Student: The target is an HTH merR-type domain-containing protein, with this sequence: MRIGELCAKTGLSKETVRYYERQGLLENIPQPNRSNNYKVYSAVDLQRLNMIKHAKMLGFTLAEIAEVLAVWVDDKFTAEQKQASLRRKLQQLEEKEAALTELRARMKNALNKVGQPCVDAF

The starting antibody Fv is: VH: EVQLVQSGAEVKKPGESLKISCKGSGYIFTNNFMGWVRQMPGKGLEWMGIIRPYNSQTRYSPSFQGQVTISADKSITTAYLQWSSLKASDTAMYYCARGFGVIGFSYWGQGTLVTVSS VL: DIVMTQTPLSSPVTLGQPASISCRSSQSLQFLFNDIILSWLQQRPGQPPRLLIYDASKRASGVPDRFSGSGAGTDFTLKISRVEAEDVGVYYCMQTFDYPFTFGGGTKVEIK

Folding the sequences together gives this model.
Amino acid sequence: MRIGELCAKTGLSKETVRYYERQGLLENIPQPNRSNNYKVYSAVDLQRLNMIKHAKMLGFTLAEIAEVLAVWVDDKFTAEQKQASLRRKLQQLEEKEAALTELRARMKNALNKVGQPCVDAF
Amino acid sequence: EVQLVQSGAEVKKPGESLKISCKGSGYIFTNNFMGWVRQMPGKGLEWMGIIRPYNSQTRYSPSFQGQVTISADKSITTAYLQWSSLKASDTAMYYCARGFGVIGFSYWGQGTLVTVSS
Amino acid sequence: DIVMTQTPLSSPVTLGQPASISCRSSQSLQFLFNDIILSWLQQRPGQPPRLLIYDASKRASGVPDRFSGSGAGTDFTLKISRVEAEDVGVYYCMQTFDYPFTFGGGTKVEIK
């Protein structure tokens, strides 16, 4: 598919897709001896973009995402090794979820205290 | 385990051609880059350019554009750095390096010393 | 081109004491709110460079926890909490945020 369709399906800008490609996060299948003017992206590229988009929404960095991609696309890794990689990422996600839950609780408590007298705040 | 093995040291005269190699092993095809870095004697690191071995797309530093050719042979997982006509100022250590752009270069070759003297 | 400026040029330190290396970029290396496309390299005498830190603050595999990176935007710091004899060498910051990729000028760490 061309970049326009890819952007429509992912909701990502052309600039973002091109940056991810430049940084090596997309499948790099050659298009030998083609005329200039456009690239064709694969279904694997769409799948990777959706994964990157969702992981970014969860607060992962592109470097963290690249580490997982290297394990998942490498046929040398066993199912057990891929499982271990997913468990580590799941643990990271659970830690972020717990941190967000704690922050939300602190914000709710602070809202309840707005306007209360503070005679001995110091 | 990723390894980058570079070709051996070279002693050349000005005007001669040279092609040095960097063979990668222990990695998958992915969208990694292979880069070349120059280190002149007693100096810092200079990025020369990169190639995507899978599709042979290259990017050069402006300082090296037109001075060298970067190429790859994906069938033997090897990248190359090539001069058509060496100068004495090309005397340096040359490193290949591989990684993702968002991480940087995680794997480095041992270096190839190129000495160009009359 | 993104200019990378390192200070100091030389950092002589007493064995077991901390060292701190600064890197400044001519523009932000932040792509999104938590992506910082900056790495730190170590080059021991007579050896190739080695990746120490990526994403400004993450240690590469096998890097001791006495190495730490910090910073955001344009200002970055590499710290060695307790310098050991094996830490002697030249340290470089590098950006891969945009072409051309560029290095800092290097900081030589040595035991005084």
């Amino acid at each position: 598919m061309r970049i326009g369709e890819l952007c429509a399906k992912t909701g990502l800008s052309k600039e973002t897709v091109r940056y991810y490609e430049r940084q090596g996060l997309l499948e790099n299948i050659p298009q030998p001896n083609r005329s200039n003017n456009y690239k064709v992206y694969s279904a694997v590229d769409l799948q990777r973009l959706n994964m990157i988009k969702h992981a970014k929404m969860l607060g992962f960095t592109l470097a963290e995402i690249a580490e997982v991609l290297a394990v998942w696309v490498d046929d040398k890794f066993t199912a057990e090794q891929k499982q271990a990689s997913l468990r580590r990422k799941l643990q990271q996600l659970e830690e972020k979820e717990a941190a967000l839950t704690e922050l939300r609780a602190r914000m709710k408590n602070a809202l309840n205290k707005v306007g209360q007298p503070c005679v001995d705040a110091f | 385990e990723v390894q980058l093995v570079q070709s051996g040291a070279e002693v050349k005269k000005p005007g001669e051609s040279l092609k040095i190699s960097c063979k990668g092993s222990g990695y998958i095809f992915t969208n990694n880059f292979m880069g070349w870095v120059r280190q002149m004697p007693g100096k810092g690191l200079e990025w020369m350019g990169i190639i995507r071995p899978y599709n042979s797309q290259t990017r050069y530093s402006p300082s090296f554009q037109g001075q060298v050719t970067i190429s790859a042979d994906k069938s033997i997982t090897t990248a190359y750095l090539q001069w058509s006509s060496l100068k004495a100022s090309d005397t340096a250590m040359y490193y290949c390096a591989r990684g993702f752009g968002v991480i940087g270069f995680s794997y480095w070759g041992q270096g190839t010393l190129v000495t160009v003297s009359s | 081109d993104i200019v990378m400026t390192q200070t100091p040029l030389s950092s002589p330190v007493t064995l077991g004491q901390p060292a701190s290396i600064s890197c400044r970029s001519s523009q932000s290396l932040q792509f999104l709110f938590n992506d910082i496309i900056l790495s730190w390299l170590q080059q021991r005498p007579g050896q190739p460079p080695r990746l120490l830190i990526y994403d400004a603050s993450k240690r590469a595999s096998g890097v001791p926890d006495r190495f730490s990176g910090s910073g955001a935007g344009t200002d970055f710091t590499l710290k060695i909490s307790r310098v050991e004899a094996e830490d002697v060498g030249v340290y470089y910051c590098m950006q891969t945020f945009d072409y051309p990729f560029t290095f800092g000028g290097g900081t030589k760490v040595e035991i005084k």

Tutor: All the structures and binding outcomes here are predicted, not measured.

Student: Numbering each chain sequentially, what does HC Phe100Tyr with LC Asp35Asn do?

Tutor: In CDR-H3, Phe100 rests against target Gly24 and Ala66. In CDR-L1, Asp35 forms a salt bridge with target Lys56 and hydrogen-bonds to the Leu62 backbone. The mutant ranks far lower, with no reliable binding pose. Losing the charge or crowding in a hydroxyl could be responsible.

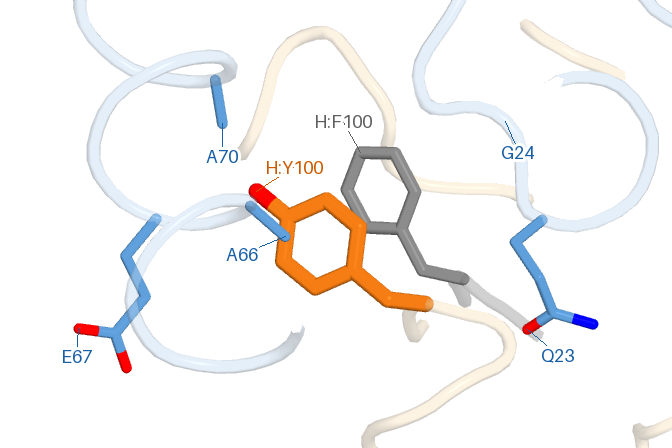
HC Phe100Tyr near target Gly24 and Ala66, with the old side chain gray, the new one orange and target residues blue. Throughout, dashed lines are the polar contacts of just the one model drawn; the text follows the consensus of the predictions, so the two can differ.

Student: What about HC Val102Ala with LC Asp35Gln?

Tutor: Val102 touches target Gln23 and Leu62, and Asp35 pairs with target Lys56. Predicted affinity falls sharply, and the model cannot place the antibody confidently. Glutamine cannot keep the salt bridge and alanine fills less space, so both may contribute.

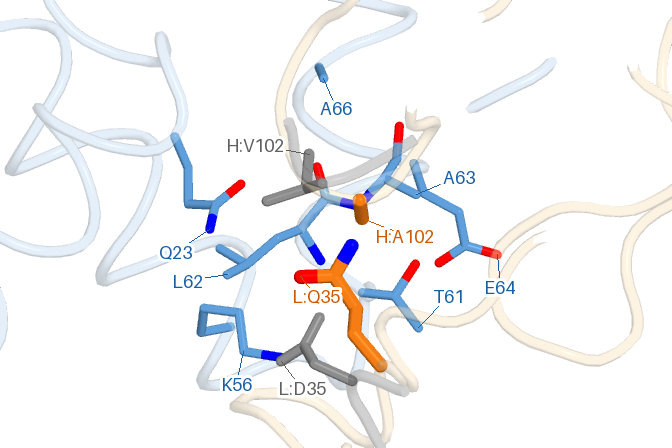
LC Asp35Gln and HC Val102Ala, overlaid on the earlier pose near target Gln23, Lys56 and Leu62.

Student: And HC Gly26Tyr with HC Phe29Val, in CDR-H1?

Tutor: Gly26 has no consistent contact, and Phe29 only grazes target Val73. The ranking hardly moves, so the start remains the current lead. Tyr26 brushes target Lys76 and Val29 meets target Ala70 and Phe77, while HC Phe33 loses target Gln23. The gains and loss may cancel.

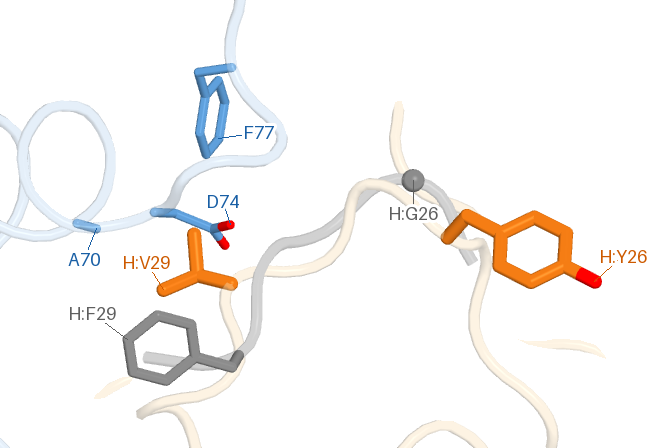
HC Phe29Val and Gly26Tyr near target Ala70 and Phe77, with the old binder overlaid on the new pose.

Student: How does HC Ile28Asp with HC Val102Thr fare?

Tutor: Ile28 lies against target Asp74, and Val102 against target Gln23 and Leu62. Predicted affinity is about the same, and neither mutation is kept. Asp28 reaches target Phe77 but sits near the like charge of target Asp74. Thr102 still touches target Gln23, perhaps because it shares valine's branched shape.

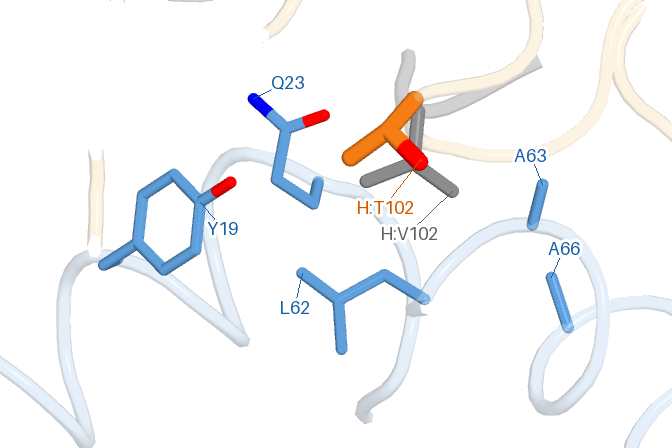
HC Val102Thr beside target Gln23 and Leu62.

Student: What happens with LC Phe31Leu and LC Phe97Leu?

Tutor: Phe31 nestles against target Tyr19, Tyr20 and Leu62, while the backbone of Phe97, in CDR-L3, hydrogen-bonds to target Tyr19 and Arg22. By the model, this mutant is much less likely to bind, and no dependable pose emerges. Leucine is hydrophobic too, but may not replace a flat ring against the target's tyrosines.

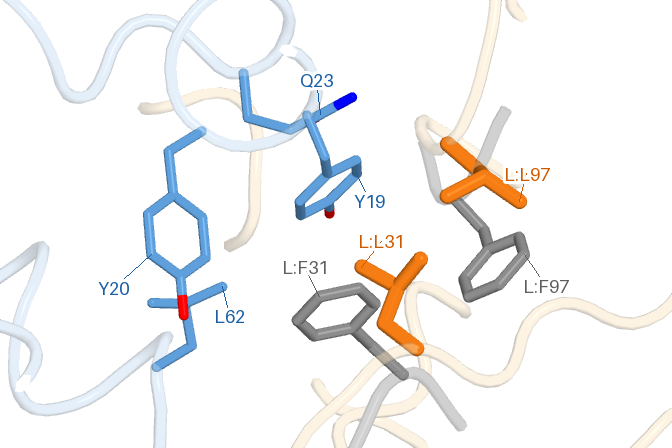
LC Phe31Leu and Phe97Leu with target Tyr19, Tyr20, Gln23 and Leu62.

Student: And HC Asn55Tyr with LC Phe31Val?

Tutor: Asn55, in CDR-H2, hydrogen-bonds to target Asn28 and touches Pro30 nearby; Phe31 covers the tyrosine patch. This ranks far below the current lead, with no trustworthy pose. Both mutants lacking the Phe31 ring fare badly, which suggests it matters, though neither isolates it.

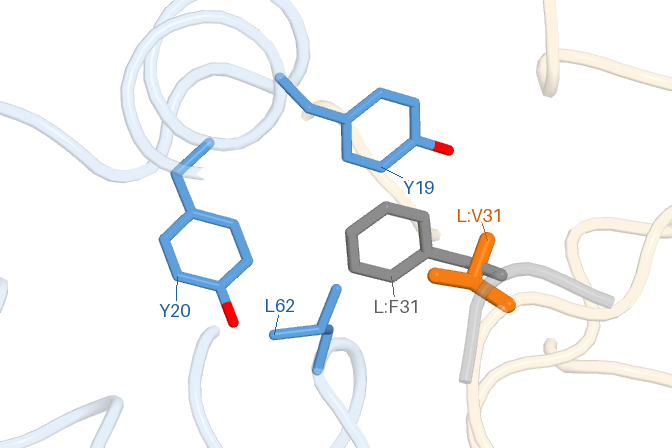
LC Phe31Val overlaid on the earlier pose, by target Tyr19, Tyr20 and Leu62.

Student: What of HC Tyr54Lys with HC Phe100Leu?

Tutor: Tyr54 leans on target Ile29, and Phe100 on target Gly24 and Ala66. The mutant ranks about level, so the current lead stands. Leu100 retains target Ala66, Lys54 approaches the positive target Arg48, and the HC Thr58 backbone gains a hydrogen bond to target Gln31. Neither ring seems essential.

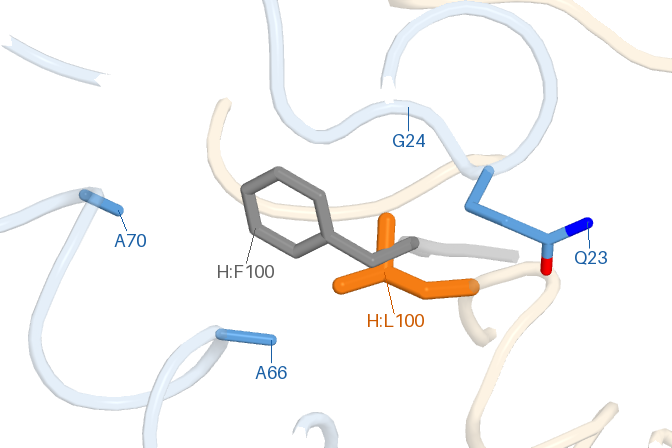
HC Phe100Leu near target Gly24 and Ala66.

Student: How about HC Arg52Ile with LC Asp35Arg?

Tutor: Arg52 only skims target Glu21, Gly24 and Asn28, whereas Asp35 holds target Lys56. The pair is expected to hurt greatly, and the pose becomes uncertain. Arg35 would probably repel that lysine. Every replacement of Asp35 so far accompanies a large drop, pointing to its negative charge, although each has a partner mutation.

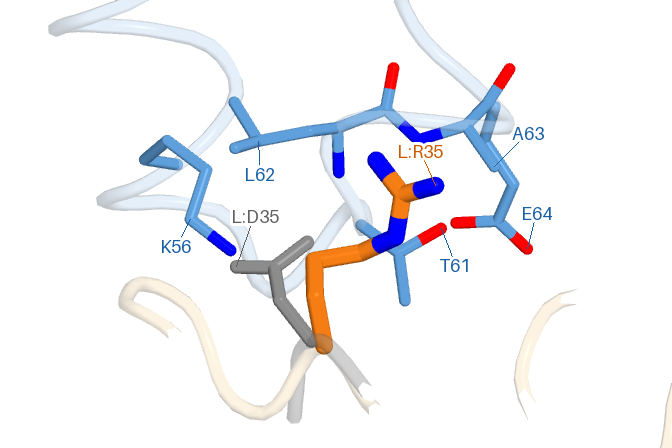
LC Asp35Arg overlaid on the earlier pose, near target Lys56, Thr61 and Leu62.

Student: What does HC Asn32Tyr with HC Phe100Leu give?

Tutor: Asn32, in CDR-H1, makes no lasting contact; Phe100 sits on target Gly24 and Ala66. Predicted affinity rises, and this becomes the current lead. Tyr32 lightly touches target Ala70, Leu100 meets target Gly24, and HC Val102 gains target Leu25. The loops may settle more snugly, but these small contact changes do not fully explain the gain.

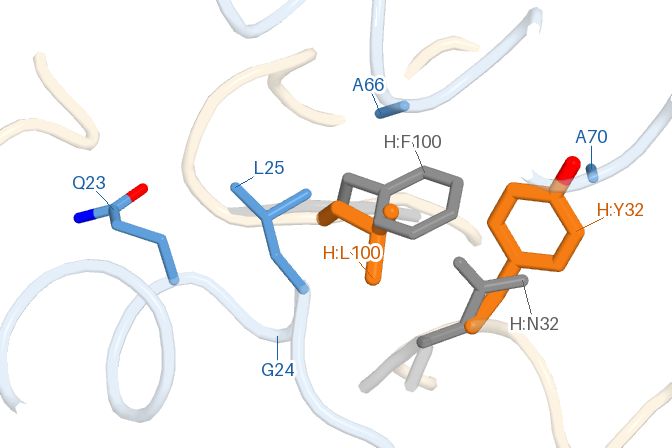
HC Phe100Leu and Asn32Tyr with target Gly24, Leu25 and Ala70.

Student: On that background, what about LC Asp55Ala with LC Phe97Leu?

Tutor: Asp55, in CDR-L2, hydrogen-bonds to target Thr61. Phe97 now rests on target Tyr19, its backbone bonding to that residue and target Gln23. The modelled interface deteriorates severely, leaving no convincing pose. Alanine cannot make the side-chain bond, and Phe97Leu again accompanies a large drop, so either may be responsible.

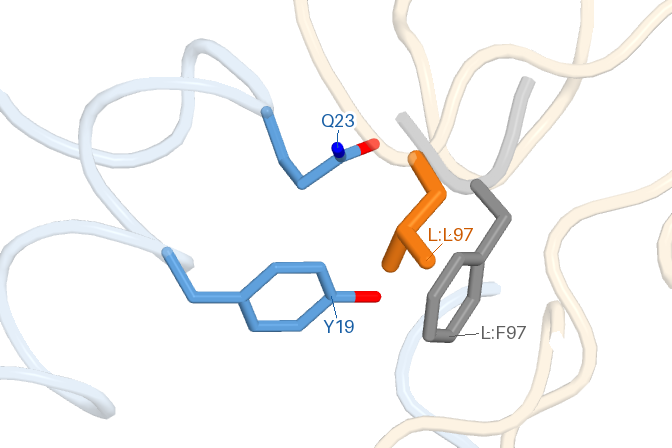
LC Phe97Leu beside target Tyr19 and Gln23.

Student: And HC Arg52Phe with LC Asn34Leu?

Tutor: Here Arg52 hydrogen-bonds to the target's Leu26 backbone and touches its Ile29. Asn34 bonds to the target's Lys56 and Gly59 backbone. The mutant ranks lower and is set aside. Phe52 contacts target Glu27, Leu34 contacts target Gly59, and LC Phe97 loses its bond to target Tyr19. Despite extra CDR-H1 contacts, nonpolar packing seems a poor exchange for these hydrogen bonds.

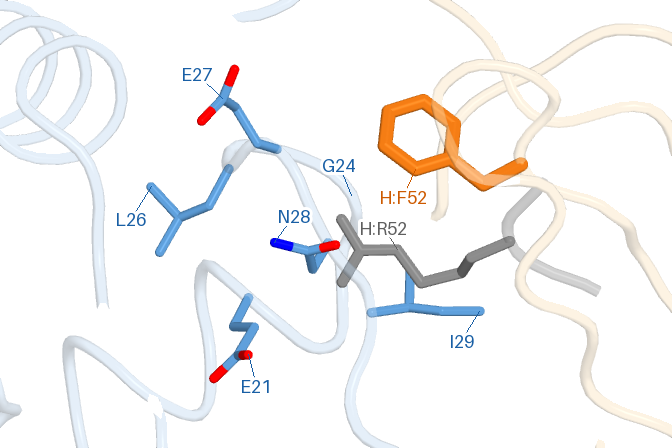
HC Arg52Phe among target Leu26, Glu27 and Ile29.

Student: What happens with HC Gly101Pro and HC Val102Pro?

Tutor: Both old residues hydrogen-bond through their backbones to target Gln23, and Val102 also touches target Leu25, Leu62 and Ala63. The modelled interface improves, making this the current lead. Both prolines press against target Gln23 without those bonds, and Pro102 keeps valine's other contacts while adding target Ala66. HC Asn31 gains a bond to the target's Ala70 backbone, and LC Asp98 a salt bridge with target Arg22. Proline restricts the backbone, so the pair may hold CDR-H3 in a fitting shape.

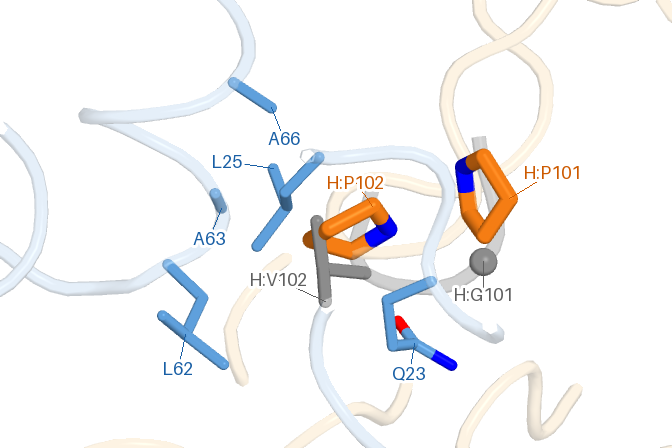
HC Val102Pro and Gly101Pro with target Gln23, Leu62 and Ala66.

Student: How does HC Phe33Tyr with HC Tyr54Lys compare?

Tutor: Phe33 contacts target Gly24, and Tyr54 now hydrogen-bonds to target Glu27. The model finds this mutant more likely to bind, so both mutations carry forward. Tyr33, HC Ile50 and HC Arg52 all gain contact with target Ile29, although LC Phe31 loses target Tyr20 and Leu62. Closer packing around Ile29 may outweigh those losses and the positive Lys54 lying near target Arg48. Neither mutation can take sole credit.

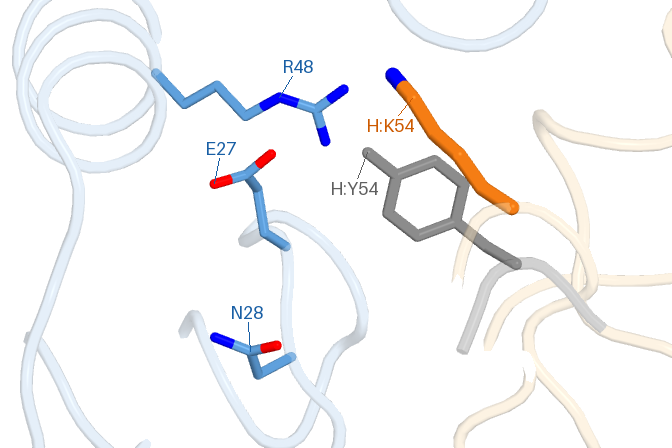
HC Tyr54Lys near target Glu27, Asn28 and Arg48.

Student: And HC Pro101Thr with HC Pro102Ala?

Tutor: Pro101 touches target Gln23 and Gly24, while Pro102 spans target Gln23, Leu62, Ala63 and Ala66. Predicted affinity falls, so the prolines stay. Thr101 hydrogen-bonds to target Arg22 and Gln23, but Ala102 retains only target Leu62. The new bonds apparently do not repay the lost packing and stiffness.

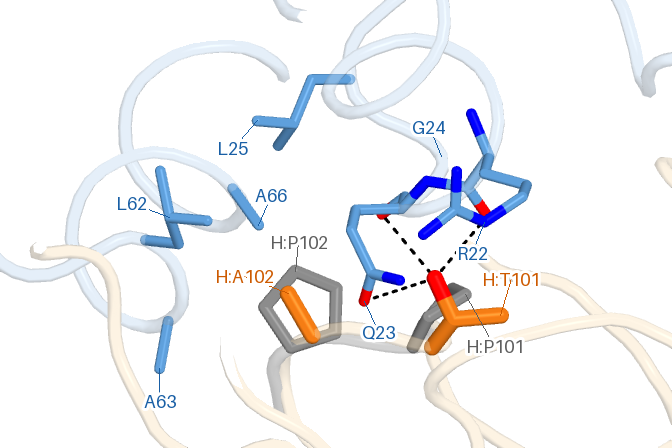
HC Pro102Ala and Pro101Thr with target Arg22, Gln23 and Leu62.

Student: Which design ranks highest overall?

Tutor: The one carrying HC Asn32Tyr, Phe33Tyr, Tyr54Lys, Phe100Leu, Gly101Pro and Val102Pro. It ranks far above the start, with a confidently predicted interface: VH: EVQLVQSGAEVKKPGESLKISCKGSGYIFTNYYMGWVRQMPGKGLEWMGIIRPKNSQTRYSPSFQGQVTISADKSITTAYLQWSSLKASDTAMYYCARGLPPIGFSYWGQGTLVTVSS VL: DIVMTQTPLSSPVTLGQPASISCRSSQSLQFLFNDIILSWLQQRPGQPPRLLIYDASKRASGVPDRFSGSGAGTDFTLKISRVEAEDVGVYYCMQTFDYPFTFGGGTKVEIK

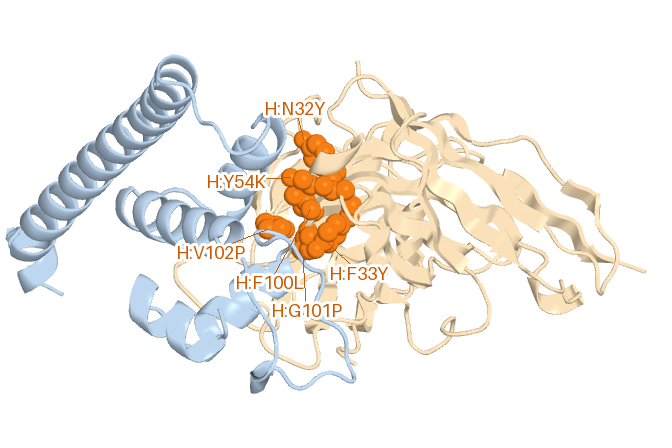
The final complex, with the target pale blue, the binder pale orange and side chains that differ from the start as orange spheres.

Student: So what does this target want from a binder?

Tutor: The predictions favor a stiff, nonpolar CDR-H3, with HC Leu100, Pro101 and Pro102 covering target Gln23, Leu62, Ala63 and Ala66. They also favor HC Tyr32 against target Ala70, HC Tyr33 against target Ile29, and HC Arg52 donating hydrogen bonds to the backbone of that target loop. On the other chain, they favor acidic LC Asp35 facing target Lys56, and aromatic LC Phe31 and Phe97 against target Tyr19.

They disfavor neutralizing or reversing that acid, shrinking those rings, replacing the prolines, or making HC Arg52, LC Asn34 and LC Asp55 nonpolar. Because the mutations come in pairs, each single-position preference remains an inference.